Student: A tryptophan in one of the target's loops stands out at this site. What are we looking at?

Tutor: Cysteine proteinase inhibitor 3 from Pentapetalae, paired with a nanobody. The structures and binding effects are all predictions, and they may be mistaken.

Student: Here is the target: MESKTFWIVTLLLCGTIQLAICRSEEKSTEKTMMLGGVHDLRGNQNSGEIESLARFAIQEHNKQQNKILEFKKIVKAREQVVAGTMYHLTLEAKEGDQTKNFEAKVWVKPWMNFKQLQEFKESSS

And the starting nanobody: QVQLQESGGGSVQAGGSLKLSCAASGRTSGIALMGWFRQAPGQDREFVATISWGGSTDYADSVKGRFTISRDNAKNTGYLQMNSLKPEDTAVYYCAAIEFLGGGALRYKIYWGQGTQVTVSS

Predicted starting complex, target first:
């Protein structure tokens, strides 16, 4: 039976189909990012840099609203390309004796040494 | 990498208009933002405007309402329409292309054009 060459070619074709699917998904994710969709953080982003943005958000909120929130941790972080980058942060912070969750949006343009708190609100549950 | 070529600079009287163009070539597929910066003699380079691939824009306060940034993604070309020009708008205008290096705005690279002179006389 002359099938050995056929199976080798079939296995190679199946492998190339998987590579094409992976490339298609990679291109779709890149398009979503380029069109300004909100997505999870990419790559080996340093948690210290995101923590710095979270602490900035809390400091700005405390100053602007005359509050005394104490940063606890980042629950979730996402990013969005918007003439700069918008960071969408879910934070846990202490208000008095209560620990609560908050949503913050921080706009960053590092070429201007600029960051600005765009939104800060308590999230339900 | 990415090469940027500005055009459209020149001299106009106060109240006039100019339109700058910036053609990008080379490896352009990863360019998230295009922008314009300017530098007057003896001053630091300052931000003027940026536009994302999806059309989101940002402007310096000093140019809001007078300048409009746009881009043609098919041509890899950015534009800056400058209306109601003032003598303080006199500067060398630099096109910029901004590539994010896997960390959004926290890790980035800027490619610069050579600059085009804009002179606004009273």
């Amino acid at each position: 039976m002359e099938s050995k060459t056929f199976w080798i070619v079939t296995l190679l074709l199946c492998g190339t189909i998987q590579l094409a699917i992976c490339r298609s998904e990679e291109k779709s994710t890149e398009k979503t990012m380029m069109l300004g969709g909100v997505h999870d953080l990419r790559g080996n982003q340093n948690s210290g840099e995101i923590e710095s943005l979270a602490r900035f958000a809390i400091q700005e909120h405390n100053k602007q609203q005359n509050k005394i929130l104490e940063f606890k941790k980042i629950v979730k972080a996402r990013e969005q390309v918007v003439a700069g980058t918008m960071y969408h942060l879910t934070l846990e912070a202490k208000e008095g004796d209560q620990t609560k969750n908050f949503e913050a949006k921080v706009w960053v343009k590092p070429w201007m040494n600029f960051k600005q708190l765009q939104e800060f609100k308590e999230s339900s549950s | 990498q990415v090469q940027l070529q500005e055009s459209g600079g020149g001299s106009v009287q106060a109240g006039g208009s100019l339109k700058l163009s910036c053609a990008a070539s080379g490896r352009t597929s990863g360019i998230a933002l295009m922008g314009w910066f300017r530098q007057a003699p003896g001053q630091d380079r300052e931000f003027v405007a940026t536009i994302s691939w999806g059309g989101s824009t940002d402007y310096a306060d000093s140019v809001k309402g007078r300048f409009t940034i746009s881009r043609d993604n098919a041509k890899n070309t950015g534009y800056l329409q400058m209306n109601s020009l003032k003598p303080e708008d006199t500067a060398v205008y630099y096109c910029a292309a901004i590539e994010f290096l896997g960390g959004g705005a926290l890790r980035y690279k800027i490619y610069w054009g050579q600059g085009t002179q804009v002179t606004v006389s009273s």

Tutor: Numbering is sequential along each chain, with no antibody scheme. Substitutions are in the binder, and the residues they contact are the target's. That tryptophan is Trp111. Each mutant is compared with the parent sequence, the best design so far.

Student: Take A105V in CDR3. Ala105 rests on Thr85 and Pro110, and its backbone hydrogen-bonds to Thr85.

Tutor: The modelled interaction holds about level, so the parent sequence stays. Valine meets Glu49, Leu53, Tyr87 and Val108 instead, apparently trading one set of contacts for another.

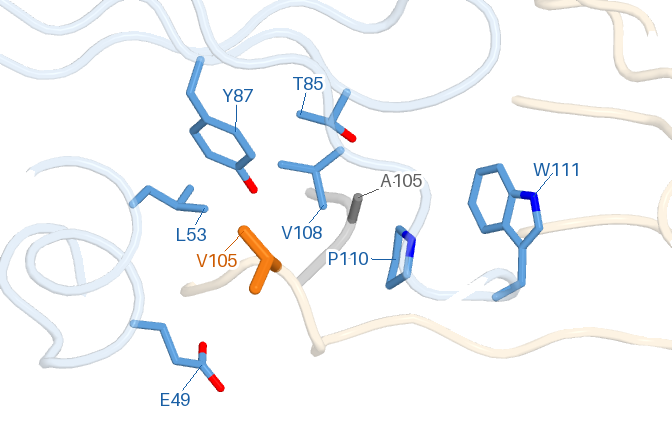
A105V near target Leu53, Thr85 and Tyr87, with the old side chain gray, the new one orange and target residues blue. Here and below, any dashes link polar atoms that lie close in one sampled model; some don't hold up in repeat predictions, and the text doesn't count them.

Student: What about G102I? This CDR3 glycine only grazes Arg42.

Tutor: The modelled interaction gets stronger, and this mutant becomes the parent sequence. Isoleucine merely brushes Arg42 and Gly43, so the contacts don't explain the gain.

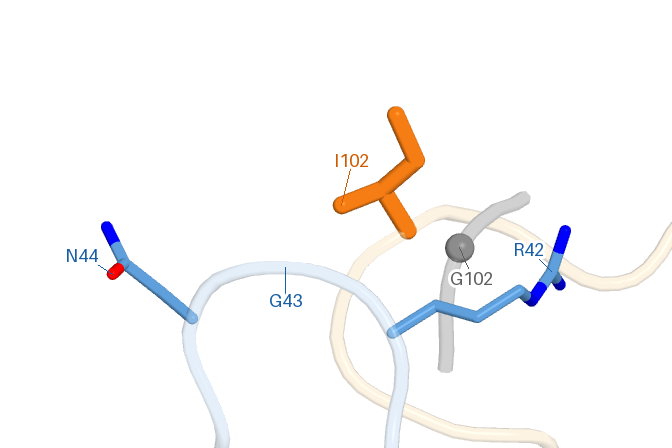
G102I beside target Arg42, Gly43 and Asn44.

Student: And S56R+G104F? Ser56 in CDR2 lies against Val82, while Gly104 in CDR3 skims Arg42 and Glu79.

Tutor: The modelled interaction becomes much weaker, with no reliable binding arrangement, so both are dropped. Either large side chain might crowd a spot that suits a small one.

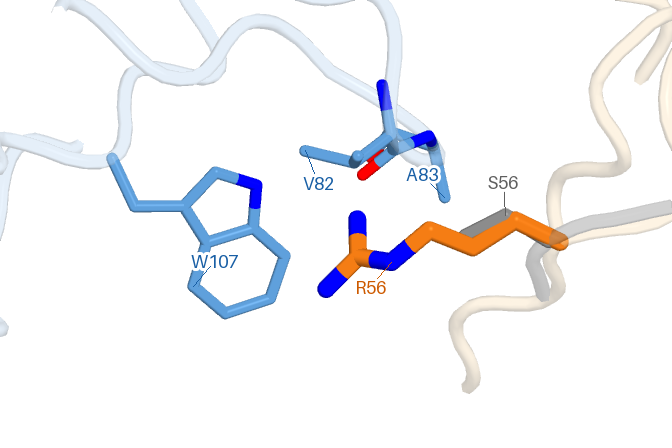
S56R overlaid on the earlier pose, near target Val82, Ala83 and Trp107.

Student: In Y108F, the CDR3 tyrosine being replaced sits against Pro110 and Trp111.

Tutor: Little changes in the modelled interaction, and tyrosine stays. Phenylalanine keeps both contacts, suggesting that the hydroxyl is dispensable.

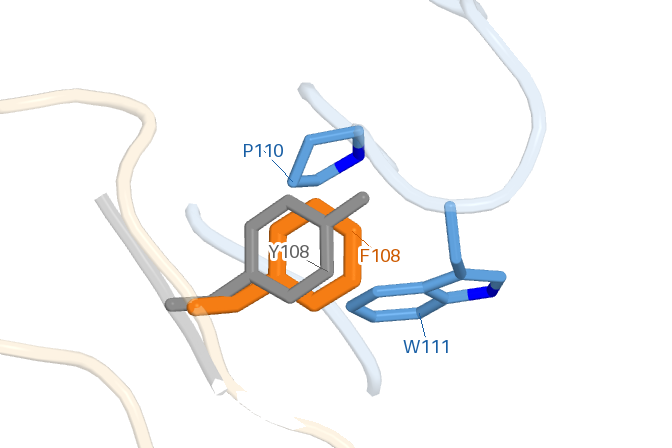
Y108F with target Pro110 and Trp111.

Student: How does L33Q+S52W+W53I fare? Leu33 in CDR1 contacts Ala83 and Trp111. In CDR2, Ser52 grazes Val81 and Ala83, and Trp53 covers Met34 and Leu35.

Tutor: The modelled interaction is far weaker, and none is kept. The binder's placement becomes uncertain. Added polarity at 33, crowding at 52 or lost packing at 53 could each contribute.

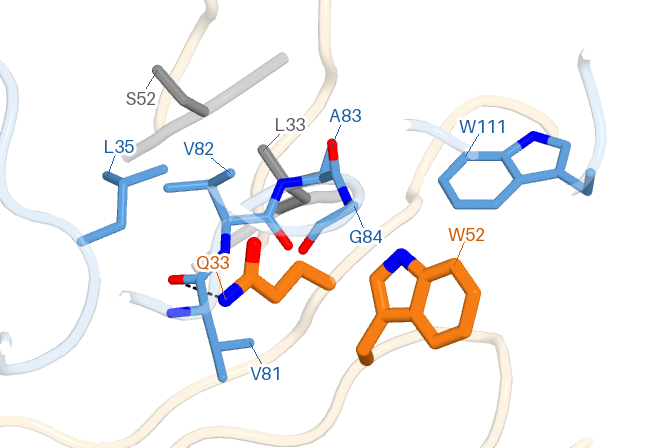
L33Q and S52W near target Val81, Ala83 and Trp111.

Student: I98L+L101E+Y108R is all in CDR3. Ile98 leans on Trp111, Leu101 brushes Arg42, and Tyr108 meets Pro110 and Trp111.

Tutor: This set weakens the modelled interaction sharply and is discarded. No dependable complex emerges. Arginine may be a poor substitute for a ring on that nonpolar surface, but it isn't tested alone.

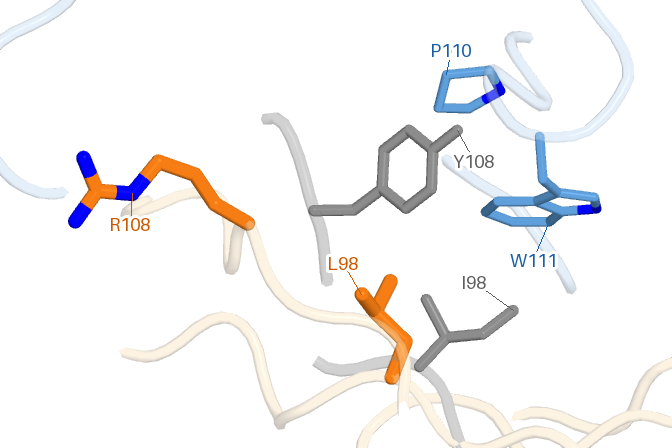
Y108R and I98L overlaid on the earlier pose, beside target Pro110 and Trp111.

Student: What of A32P+I110E? Ala32 in CDR1 lightly touches Met34 and Val81, and Ile110 in CDR3 just reaches Trp111.

Tutor: Much weaker in the model, with no settled pose, so the parent sequence stands. Proline might distort CDR1, or glutamate might put an unwelcome charge beside the tryptophan.

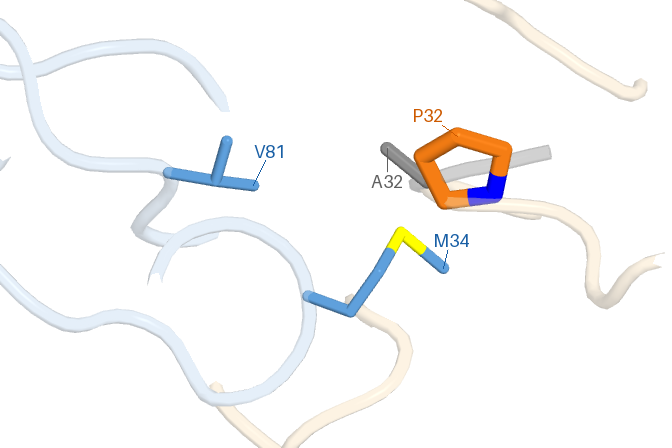
A32P overlaid on the earlier pose, near target Met34 and Val81.

Student: Consider D58E+A105S. Asp58 in CDR2 contacts Trp107 and forms a salt bridge with Lys109, while Ala105 rests on Thr85.

Tutor: The modelled interaction gets far weaker, and the pair is set aside. Without a trustworthy pose, this mutant alone can't tell us which substitution is responsible.

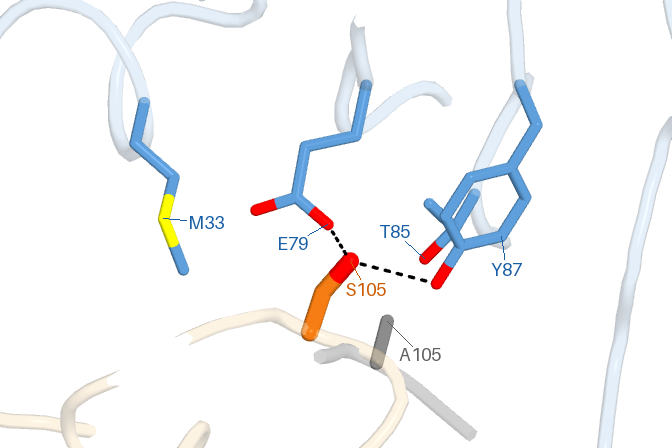
A105S near target Glu79, Thr85 and Tyr87.

Student: Then D58E by itself, at that same contact with Trp107 and Lys109?

Tutor: It too leaves the modelled interaction much weaker and the pose unresolved, so aspartate stays. D58E is therefore enough to account for the previous loss. Glutamate keeps the charge, but its extra methylene probably misplaces the carboxylate.

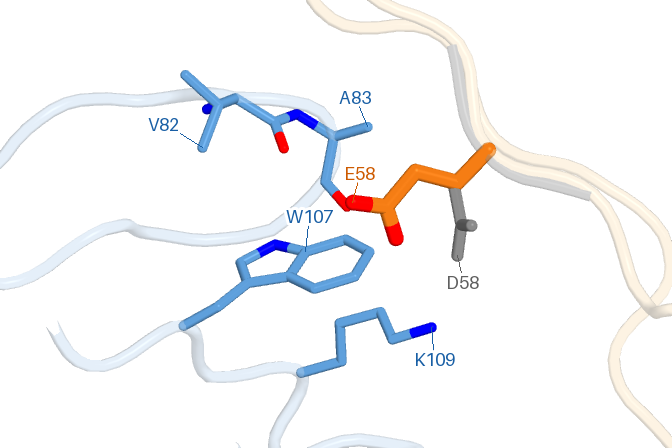
D58E overlaid on the earlier pose, with target Trp107 and Lys109.

Student: What does A32L do to the alanine's faint contact with Met34 and Val81?

Tutor: The modelled interaction is essentially unchanged, and alanine is retained. Leucine nestles against Met33, Met34 and Val81, and binder Ala105 picks up Tyr87. There seems to be room here, but little reward for filling it.

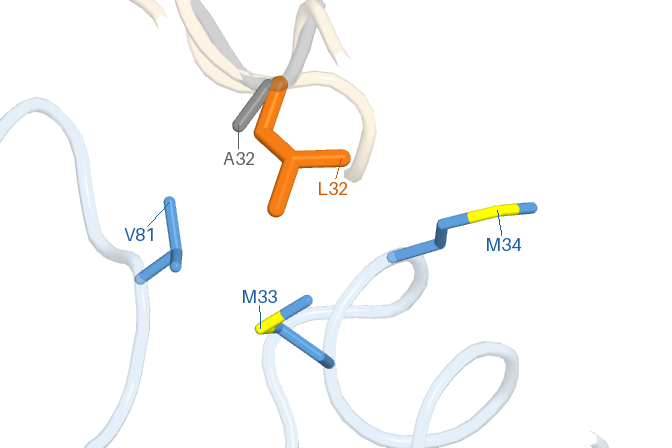
A32L among target Met33, Met34 and Val81.

Student: And D58N, again replacing the aspartate that meets Trp107 and Lys109?

Tutor: The modelled interaction weakens greatly, no convincing pose remains, and the mutant is dropped. Asparagine has similar size but no charge. Together with D58E, that suggests both charge and length matter.

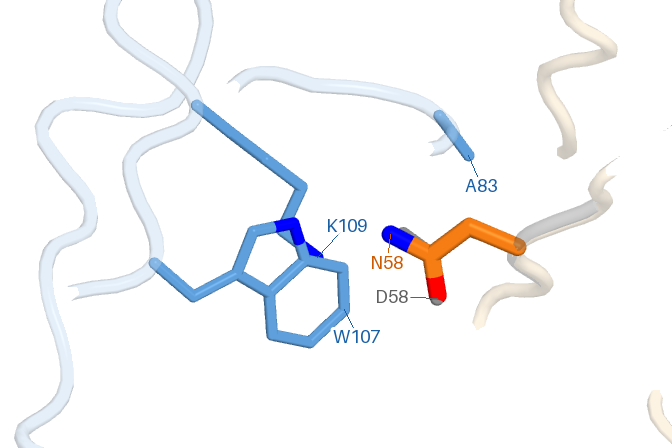
D58N overlaid on the earlier pose, with target Trp107 and Lys109.

Student: How about S56A+F100L? Ser56 touches Val82. Phe100 in CDR3 lies on Val81 and Trp111, with a backbone hydrogen bond to Arg42.

Tutor: A stronger modelled interaction makes this the parent sequence. Alanine keeps Val82, leucine retains only Val81, and binder Ala105 gains Ile50 and Tyr87. Alanine may suit its greasy neighbor, or CDR3 may settle better, but neither substitution can be credited separately.

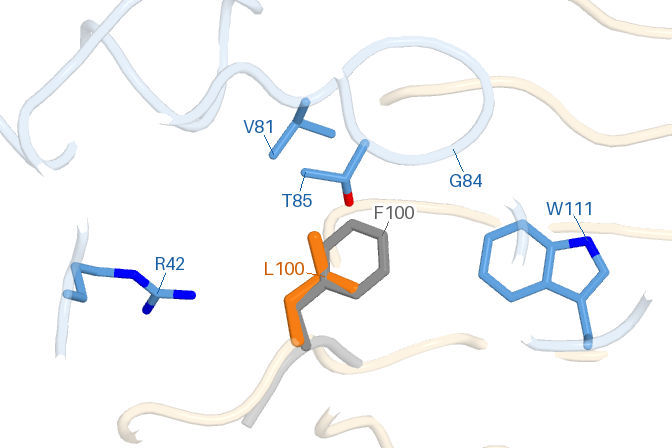
F100L near target Arg42, Val81 and Trp111.

Student: In D58I+Y108M, Asp58 starts against Trp107, paired with Lys109, and Tyr108 against Pro110 and Trp111.

Tutor: The modelled interaction ends up far weaker, with no credible placement, and neither is adopted. Losing the salt bridge fits the other results at 58, though methionine could also contribute.

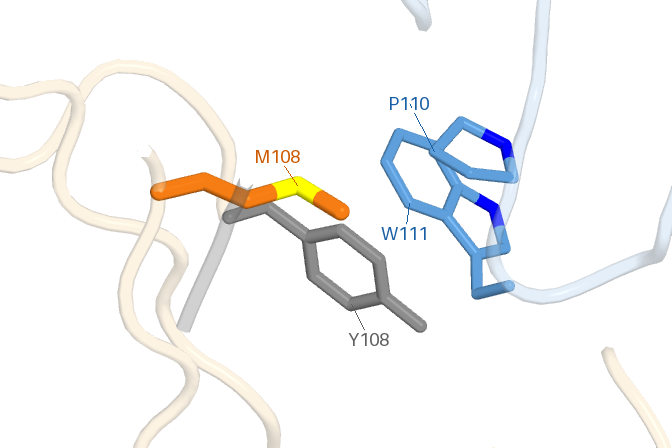
Y108M overlaid on the earlier pose, beside target Pro110 and Trp111.

Student: What happens with L33I+I102G+A105P? Leu33 contacts Ala83 and Trp111, and Ile102 now rests on Arg42. Ala105 touches Ile50 and Tyr87, hydrogen-bonding to the latter through its backbone.

Tutor: The modelled interaction strengthens, and all three carry forward, undoing G102I. Ile33 meets Val81, Gly84 and Trp111, Gly102 skims Arg42 and Glu79, and Pro105 sits against Glu49, Leu53, Tyr87 and Val108. Binder residues 101, 103 and 104 gain backbone hydrogen bonds to Arg42, Glu79 and Tyr87 respectively, while binder Leu106 loses Val108. Valine at 105 reached the same partners as proline without benefit, so a reshaped loop may matter more, though no substitution is isolated.

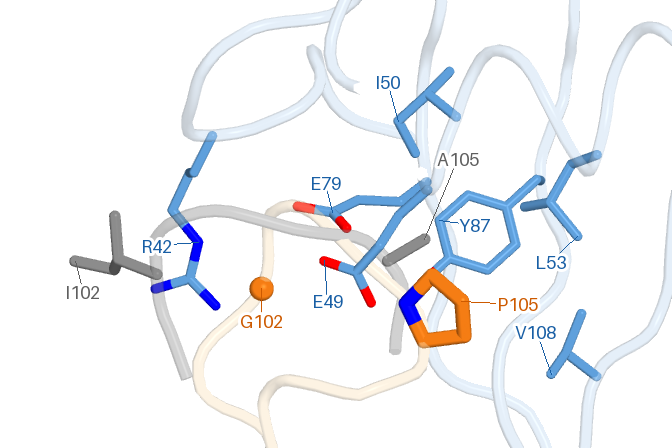
A105P and I102G with target Arg42, Glu49, Leu53 and Tyr87.

Student: And T50D+L106N? Thr50 in CDR2 hardly reaches Ala83 and Trp111. Leu106 in CDR3 lies against Glu49 and bonds to it through the backbone.

Tutor: The modelled interaction gets much stronger, and both are kept. Asp50 adds a second salt bridge to Lys109, and Asn106 contacts and hydrogen-bonds to Glu49. Binder Leu100 and Ile110 now press on Trp111, binder Phe37 shifts from Trp111 to Met112, and binder Leu101 loses its bond to Arg42. Both new side chains plausibly suit their charged partners, but their shares are unknown.

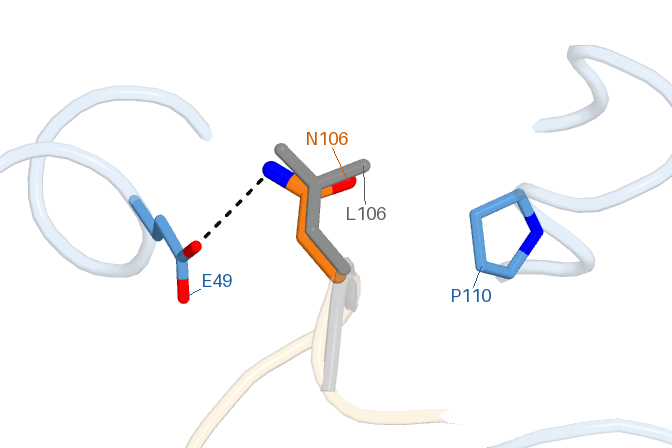
L106N with target Glu49 and Pro110.

Student: Which design comes out best overall?

Tutor: That last mutant, whose modelled interaction is far stronger than the starting nanobody's, with a confidently predicted interface. It carries L33I+T50D+S56A+F100L+A105P+L106N: QVQLQESGGGSVQAGGSLKLSCAASGRTSGIAIMGWFRQAPGQDREFVADISWGGATDYADSVKGRFTISRDNAKNTGYLQMNSLKPEDTAVYYCAAIELLGGGPNRYKIYWGQGTQVTVSS

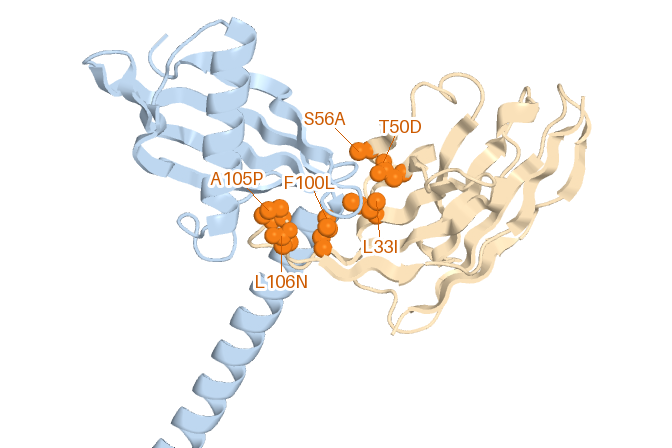
The final complex, with the target pale blue, the binder pale orange and side chains that differ from the start as orange spheres.

Student: So what does this target want from a binder?

Tutor: The predictions favor a nonpolar cradle for target Trp111, built from binder Ile33, Ile98, Leu100, Ile110 and an aromatic ring at 108. Binder Phe37 and Phe47 cover target Met112, and binder Trp53 covers target Met34 and Leu35.

They also favor short acidic side chains facing target Lys109. Binder Asp58 has the clearest support, and Asp50 joins it in the best design. That design has a small residue at 56, glycines at 103 and 104 for backbone bonds, proline at 105 against target Leu53 and Tyr87, and a polar residue at 106 for target Glu49.

The predictions argue against lengthening or neutralizing binder Asp58. Less certainly, since these substitutions only appear in combination, they discourage charged or polar side chains in the tryptophan's cradle and bulk at binder positions 52, 56 and 104.